The surface that this binder covered on the CipC-like antibiotic response protein from Cytospora was mostly helical. Leucines, alanines, a phenylalanine and a tryptophan formed a hydrophobic patch, with lysines, glutamates and an arginine around its rim. The binder was a helical miniprotein of 64 residues. Every structure here was predicted, and every verdict on binding was computed from those structures rather than measured.

Target sequence: MVFGFGESKDARDQVYDGQPHEGHTSHELIGSAAGFEAVRLWEKKQREEGKPVEHSTAKELIAAAAGFEVDKLIETKGLDFVDREKAKHQAKRQAEELYNQQYGEREQFHPDHEGPREFQGY

Starting binder: KKLSIDDEFAAFMASDDGSGKSISAQFAKYYSKYQKLAKDNGIDMSEDEIFIKVMDFMEKKLNR

A model of the two together, with the target as the first chain:
């Protein structure tokens, strides 16, 4: 299942700032955190150097970044007990859904478009 | 020399035949390469900055 911005922000903060443990940590939590982070960093890139981007290109890139972020989390946080492939699948789905929720109503991404408030503060 | 890193990285990507690998695996390879280039050239970059640079280069590759 995919989360909205508030829930995925909470997942990201719990994973990155907390100490994930076996009894509470699932591929859904890790995937949601990674998905949020991938879209957040992509949006930061676009605000700094961005141009209008086709949705298909943005989503492919965000999905790749989300998959990589799962690998980083597992390696750096010692989360080998998490199903890596399921977490990557969840991360890609989460990232695509967040992108669609924020930007999908437009023909393409524009750097002038307002970003999610949940990305602020990092 | 930020520009020379970017030129060298672009050449690496152009010569790389990443076909047959997942886009996530390609991302990991390119992240590691850019990080090494920055380190070898004495450029201090955060993980977020490297991530963003790799996303920018891969975006151009995906558009082609």
């Amino acid at each position: 299942m995919v989360f909205g911005f508030g829930e995925s922000k909470d997942a990201r903060d719990q994973v990155y700032d907390g100490q994930p443990h076996e009894g509470h940590t699932s591929h859904e939590l890790i995937g949601s955190a990674a998905g949020f982070e991938a879209v957040r960093l992509w949006e930061k890139k676009q605000r700094e150097e961005g141009k209008p981007v086709e949705h298909s290109t943005a989503k492919e890139l965000i999905a790749a970044a989300a998959g990589f972020e799962v690998d980083k989390l597992i390696e750096t946080k010692g989360l080998d007990f998490v199903d890596r492939e399921k977490a990557k699948h969840q991360a890609k789905r989460q990232a695509e859904e967040l992108y669609n929720q924020q930007y999908g109503e437009r023909e393409q991404f524009h750097p002038d478009h307002e970003g999610p408030r949940e990305f602020q503060g990092y | 020399k930020k520009l020379s890193i970017d030129d060298e990285f672009a050449a690496f990507m152009a010569s790389d035949d990443g076909s047959g690998k997942s886009i996530s695996a390609q991302f990991a390879k390119y992240y590691s390469k850019y990080q090494k280039l920055a380190k070898d050239n004495g450029i201090d970059m955060s993980e977020d900055e490297i991530f963003i640079k790799v996303m920018d280069f891969m975006e151009k590759k995906l558009n082609r």

At the start, the binder's second helix laid I23 and S24 against target A64 and G67, while its F27, A28 and Y31 gathered around target F68. From the third helix, F51, I52, M55 and L62 covered a stretch that included target L41, W42, K45 and L61. Binder E47, D48 and E59 formed salt bridges with target K72, R40 and K45, respectively. Each variant below was made from the current lead, meaning the best design up to that point, and compared with it. All mutations were in the binder.

There was reason to expect that Y31→F would make binding neither stronger nor weaker. Both rings rested on target F68, which suggested that the tyrosine hydroxyl added little in this design. The starting sequence remained the current lead.

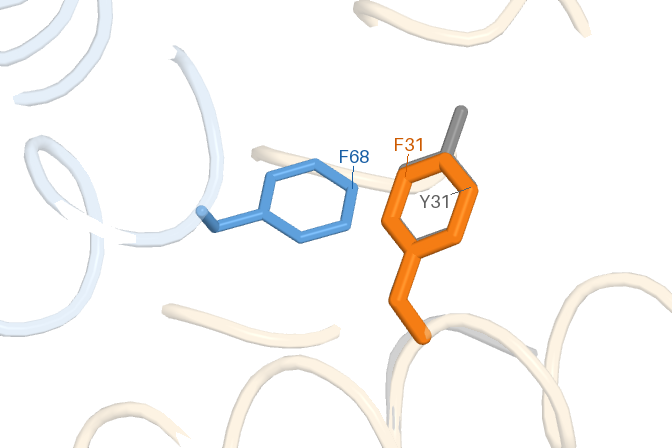
Y31→F beside target F68, with the old side chain in gray, the new one in orange and the target in blue. Throughout, dashed lines are the polar contacts of just the one model drawn; only those that persist from model to model count as bonds in the text.

The D48→V + M58→I + L62→G variant was predicted to bind less strongly than the current lead. It could not be placed reliably on the target. The mutations removed the charge that paired with target R40 and the leucine that covered target E60 and L61, and put a flexible glycine in the third helix. Any of these could have hurt.

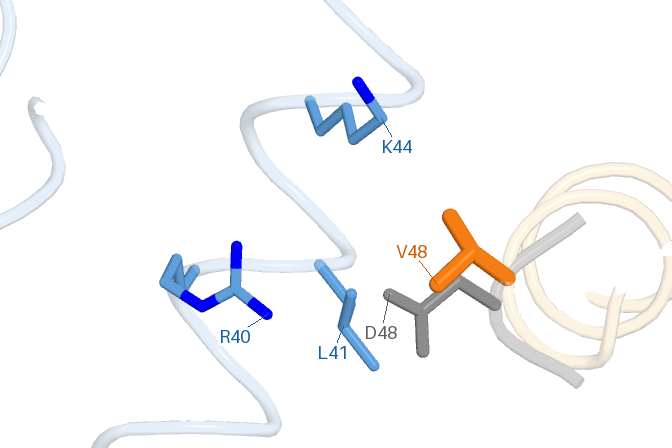
D48→V with target R40, L41 and K44.

With S24→T + A28→G + M55→L + E59→L, binding would probably be improved, according to the prediction, and this variant became the current lead. Binder T24 kept the contact with target G67, added F68 and hydrogen-bonded to K92, while binder G28 only grazed target F68. Binder L55 held on to target L41, K45 and L61 but let go of W42. Position 59 traded polar bonds to target K45 and Q46 for packing against W42 and V53. Leucine plausibly suited that nonpolar corner, though the four mutations shared the credit.

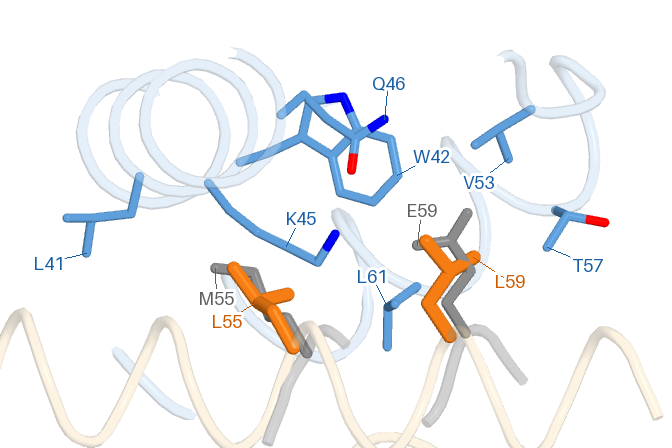
M55→L and E59→L among target L41, W42, K45, Q46, V53 and L61.

L59→T was expected to weaken binding. The threonine still reached target W42 and V53, hydrogen-bonded to W42, and also touched Q46 and L61. Across the interface, however, binder F27 lost target L61 and A65. A small polar residue seemed a poor substitute for leucine, even with a new hydrogen bond.

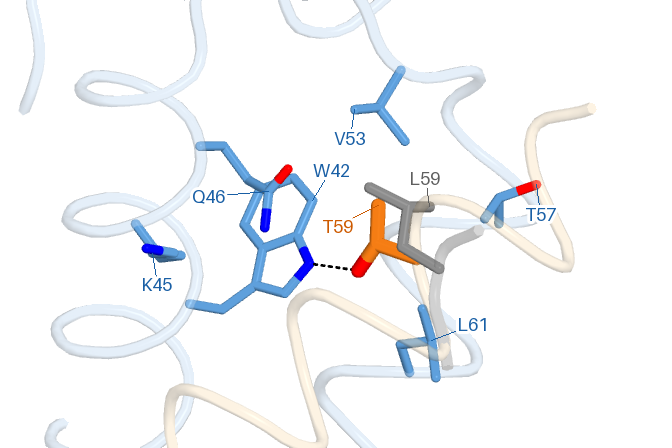
L59→T with target W42, Q46, V53 and L61.

For T24→L + F27→Y + Y31→F + N63→Y, modelled binding was far weaker than for the current lead, and no dependable complex emerged. Leucine could not supply the hydrogen bond from binder T24 to target K92, and tyrosine at 27 brought a hydroxyl to a ring that had sat among hydrophobic residues. Both were suspects, but neither was tested alone.

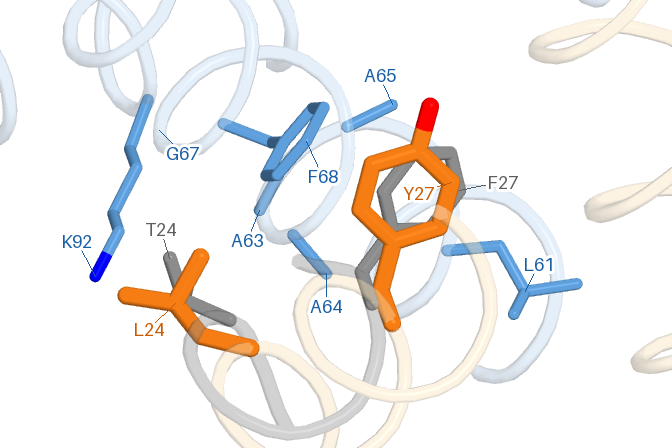
T24→L and F27→Y near target L61, A65, G67, F68 and K92.

Making I5→V would probably leave predicted binding untouched. Neither side chain at this first-helix position made lasting contact with the target, and the mutation was not carried forward.

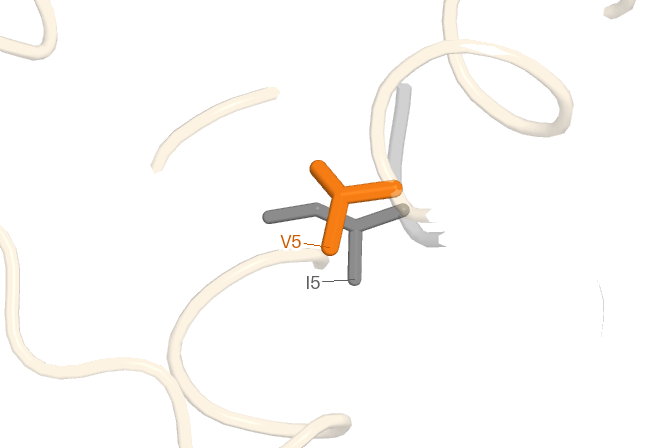
I5→V, with no target residue close enough to be drawn.

There was reason to expect about the same binding from I23→V + E47→D + F51→M + N63→D. Binder V23 still met target E60 and A64, and binder D47 kept the salt bridge to target K72. Methionine at 51 covered target L41, A65 and F68 as the ring had, missing only E69, while position 63 gave up a glancing touch on target T57. The main contacts survived, and the current lead stayed in place.

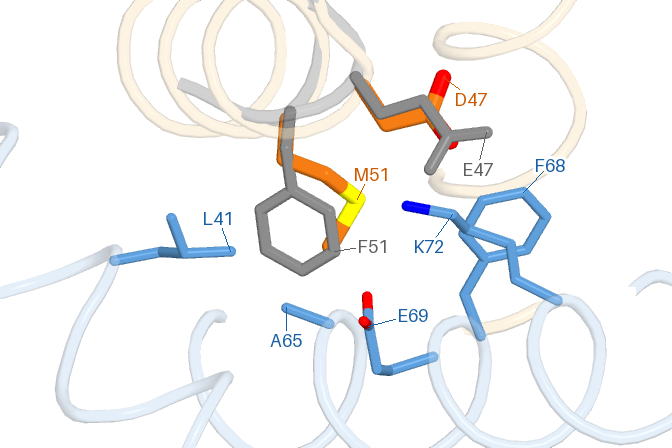
F51→M and E47→D with target L41, A65, F68, E69 and K72.

The F27→Y + Y31→E + L62→Q variant was computed to bind far less strongly, with no trustworthy placement on the target. All three mutations added polarity where the binder had lain against target L61, A65 or F68. Burying polar groups without partners is costly, which may explain the result.

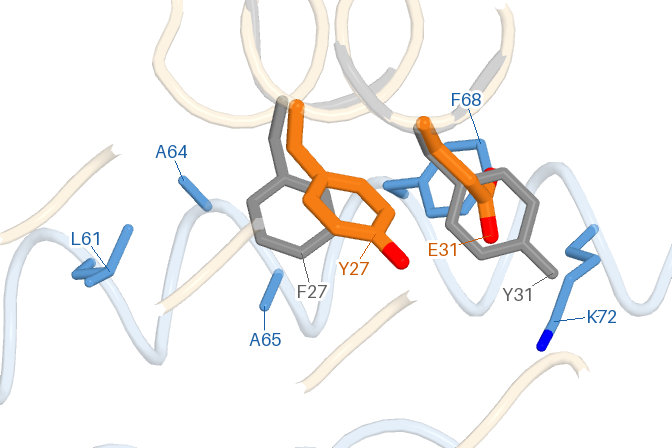
F27→Y and Y31→E, laid onto the earlier design's pose, near target L61, A65, F68 and K72.

With T24→V + F27→I + E47→Y + L59→V, predicted binding was severely compromised. The new contacts could not be established, but the old hydrogen bond to target K92 and salt bridge to K72 were no longer chemically possible. Positions 27 and 59 also received smaller, β-branched side chains, which tend to suit helices less well.

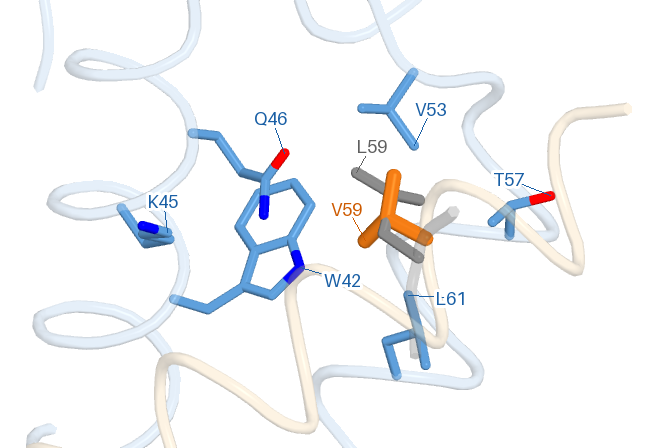
L59→V with target W42, Q46, V53 and L61.

F12→W + S19→K + E47→D was expected to strengthen binding, and all three mutations entered the current lead. The contacts did not explain the gain. Position 12 in the first helix and position 19 in a loop had no consistent target partner before or after, and the salt bridge from position 47 to target K72 dwindled to a faint touch.

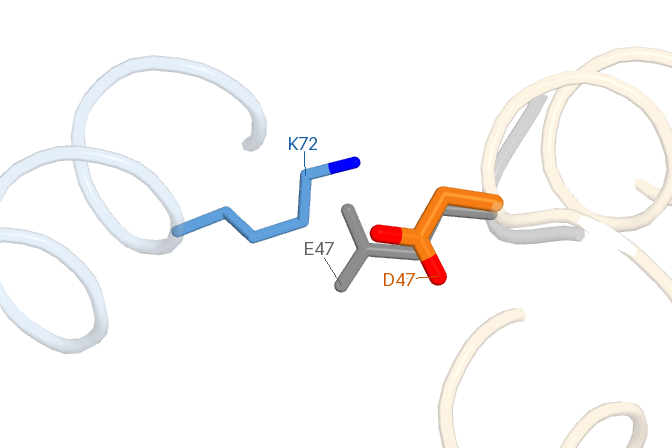
E47→D beside target K72.

The L55→I + D56→Y + L59→F variant bound far less strongly than the current lead in the prediction. Position 55 gained target W42 but lost L61. Tyrosine at 56 lay against target K45 and E49, without the salt bridge that the aspartate had been making to K45. Phenylalanine at 59 kept target V53 but left W42 and L61 for Q46 and T57. Poorer coverage of target L61 and the missing charge pair were both plausible causes.

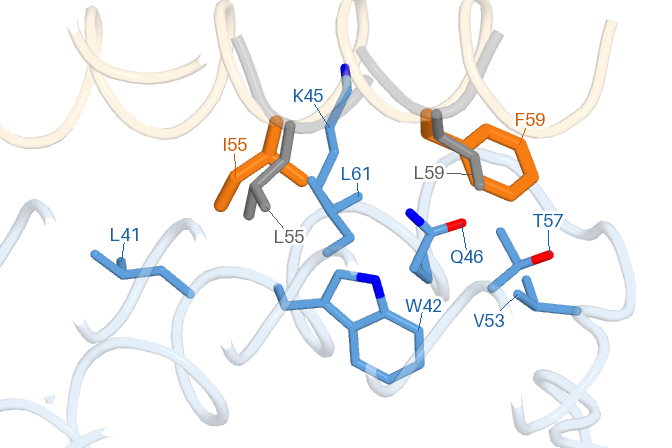
L59→F and L55→I among target L41, W42, K45, V53, T57 and L61.

If F27→W + G28→F + D48→Q + L59→F were made, the forecast was for badly compromised binding. No convincing bound arrangement was found. Larger rings at 27 and 28 may have crowded target F68, while glutamine at 48 gave up the charge facing target R40 and position 59 again lost its leucine.

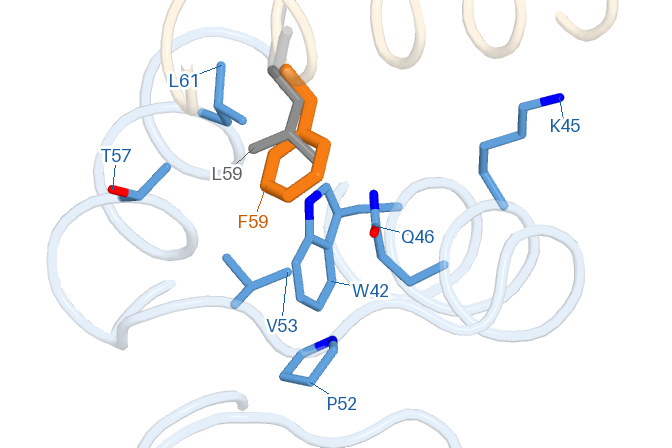
L59→F with target W42, Q46, P52, V53 and L61.

There was reason to expect weaker binding from F51→L. Leucine kept target A65 and F68 but no longer reached L41 or E69. The binder shifted, and its I23 came away from target E60 and A64. Since methionine had retained target L41 and been tolerated alongside other mutations, reach may have mattered more here than aromaticity.

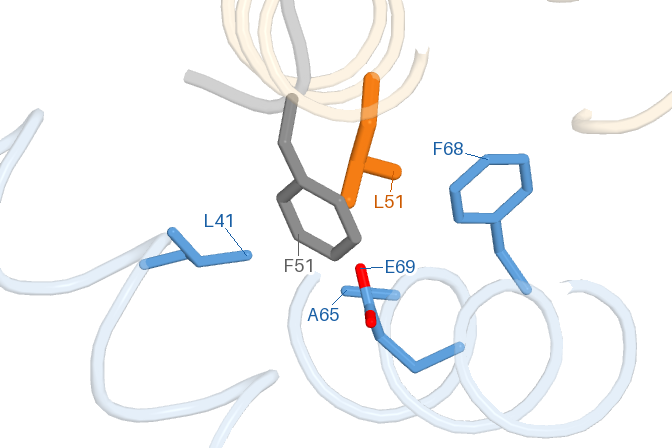
F51→L with target L41, A65, F68 and E69.

For F27→M + Y31→F + I52→V, computed binding fell far below that of the current lead. Position 27 exchanged target L61 for A64, position 31 lost a contact it had by then acquired with target K72, and the shorter valine at 52 kept target K45 but lost L41 and K44. The hydrogen bond from binder T24 to target K92 also vanished. The damage may have accumulated across both helices.

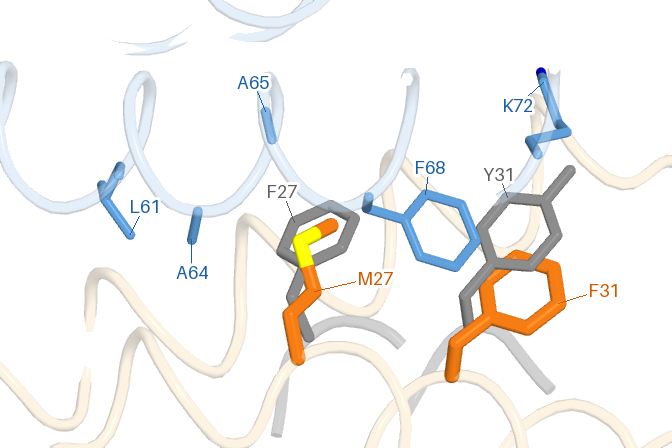
F27→M and Y31→F near target L61, A64, A65, F68 and K72.

D48→I alone would probably compromise binding severely, by the prediction. The aspartate had paired with target R40 and leaned on L41, despite sitting near the like charge of target E37. Isoleucine merely brushed L41, and farther along the helix binder L55 and L59 lost target K45 and W42, respectively. The salt bridge appeared to help seat this helix, consistent with the poor showing of the other variants that replaced D48.

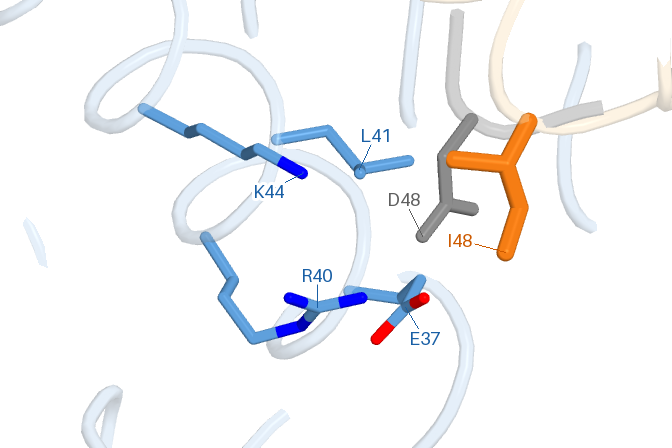
D48→I with target E37, R40, L41 and K44.

Y31→F, now tried on the current lead, was expected to make binding weaker. Here the tyrosine touched both target F68 and K72, whereas phenylalanine reached only F68, and a restored salt bridge from binder D47 to target K72 did not make up the difference. In the starting design Y31 had no such lysine contact to lose, which may be why the same mutation had been harmless there.

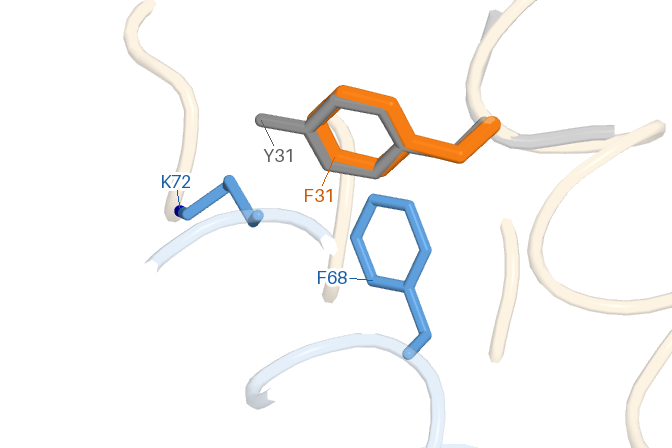
Y31→F with target F68 and K72.

The T24→V + D48→S + F51→Y variant was predicted to bind far less strongly, and its position on the target was left uncertain. It removed the binder's partners for target K92 and R40, and added a hydroxyl to the ring that had nestled among target L41, A65 and F68. Their separate costs could not be told apart.

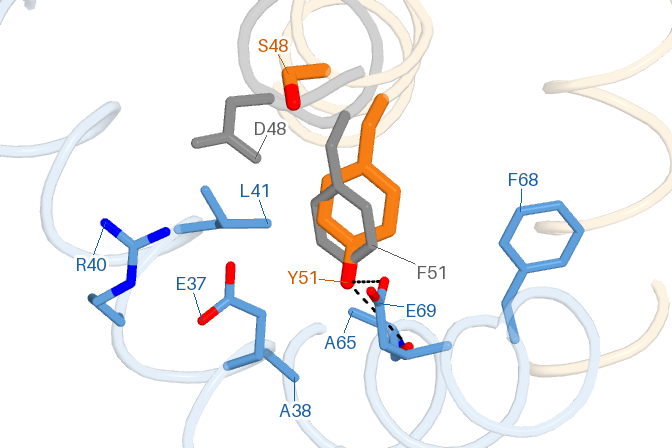
F51→Y and D48→S near target E37, R40, L41, A65, F68 and E69.

With I23→L, modelled binding improved, and the variant became the current lead. Isoleucine had touched target E60 and A64, while leucine touched only E60, so these contacts offered no explanation. Leucine's greater preference for helices was one possibility.

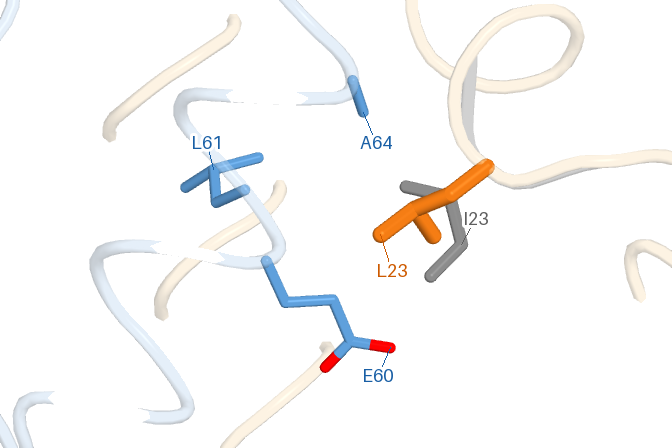
I23→L with target E60, L61 and A64.

There was reason to expect that S32→A + L37→I + N41→Q would weaken binding. None of these positions in the binder's second helix engaged the target consistently, before or after. Any effect was presumably indirect, perhaps through the binder's own fold, and the mutations were dropped.

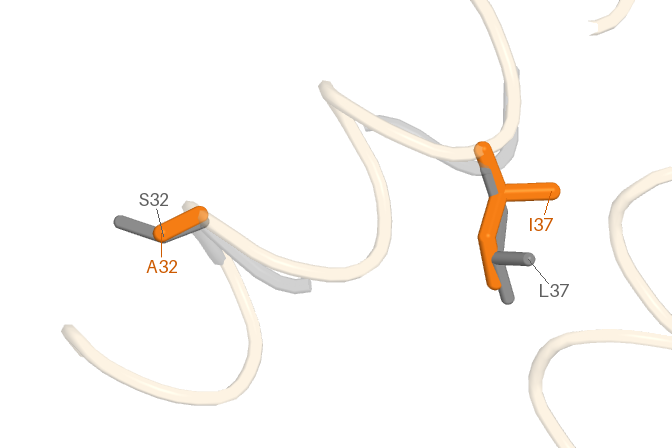
S32→A and L37→I, with no target residue near enough to be drawn.

The best design overall carried F12→W + S19→K + I23→L + S24→T + A28→G + E47→D + M55→L + E59→L. It was predicted to bind far better than the starting design, and its interface was modelled with confidence.

Final binder: KKLSIDDEFAAWMASDDGKGKSLTAQFGKYYSKYQKLAKDNGIDMSDDEIFIKVLDFMLKKLNR

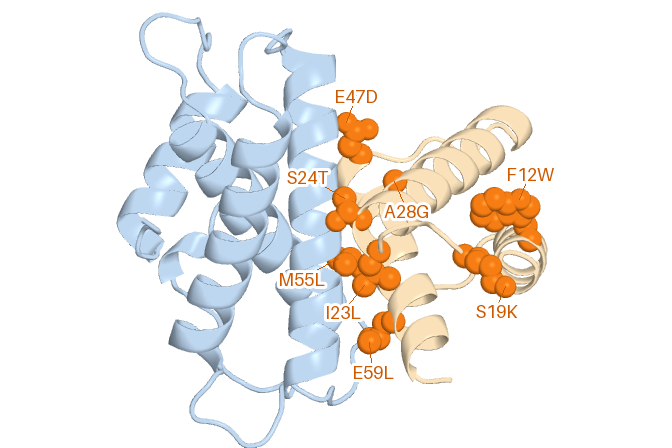
The whole final complex, with the target in pale blue, the binder in pale orange and the side chains that differ from the start as orange spheres.

The predictions favored a binder that covered target L41, W42, L61, A65 and F68 with well-fitted hydrophobic side chains from two helices. On the binder's second helix, that meant phenylalanine at 27, tyrosine at 31 where it could also reach target K72, and leucine at 23. On the third, it meant a far-reaching nonpolar residue such as phenylalanine at 51 and leucine at 59, supported by I52, L55, M58 and L62. Around the rim, they favored aspartate at 48 facing target R40. Threonine at 24, hydrogen-bonded to target K92 and the backbone of A64, and aspartate at 56, paired with target K45, completed the interface, though neither position was tested alone.

The clearest things to avoid were losing the acid at binder position 48, shortening the reach of 51, putting a small polar residue at 59, and removing the hydroxyl at 31 once that side chain met target K72. Every variant that replaced binder F27 also fared far worse, always in the company of other mutations, so the predictions favored leaving that ring in place.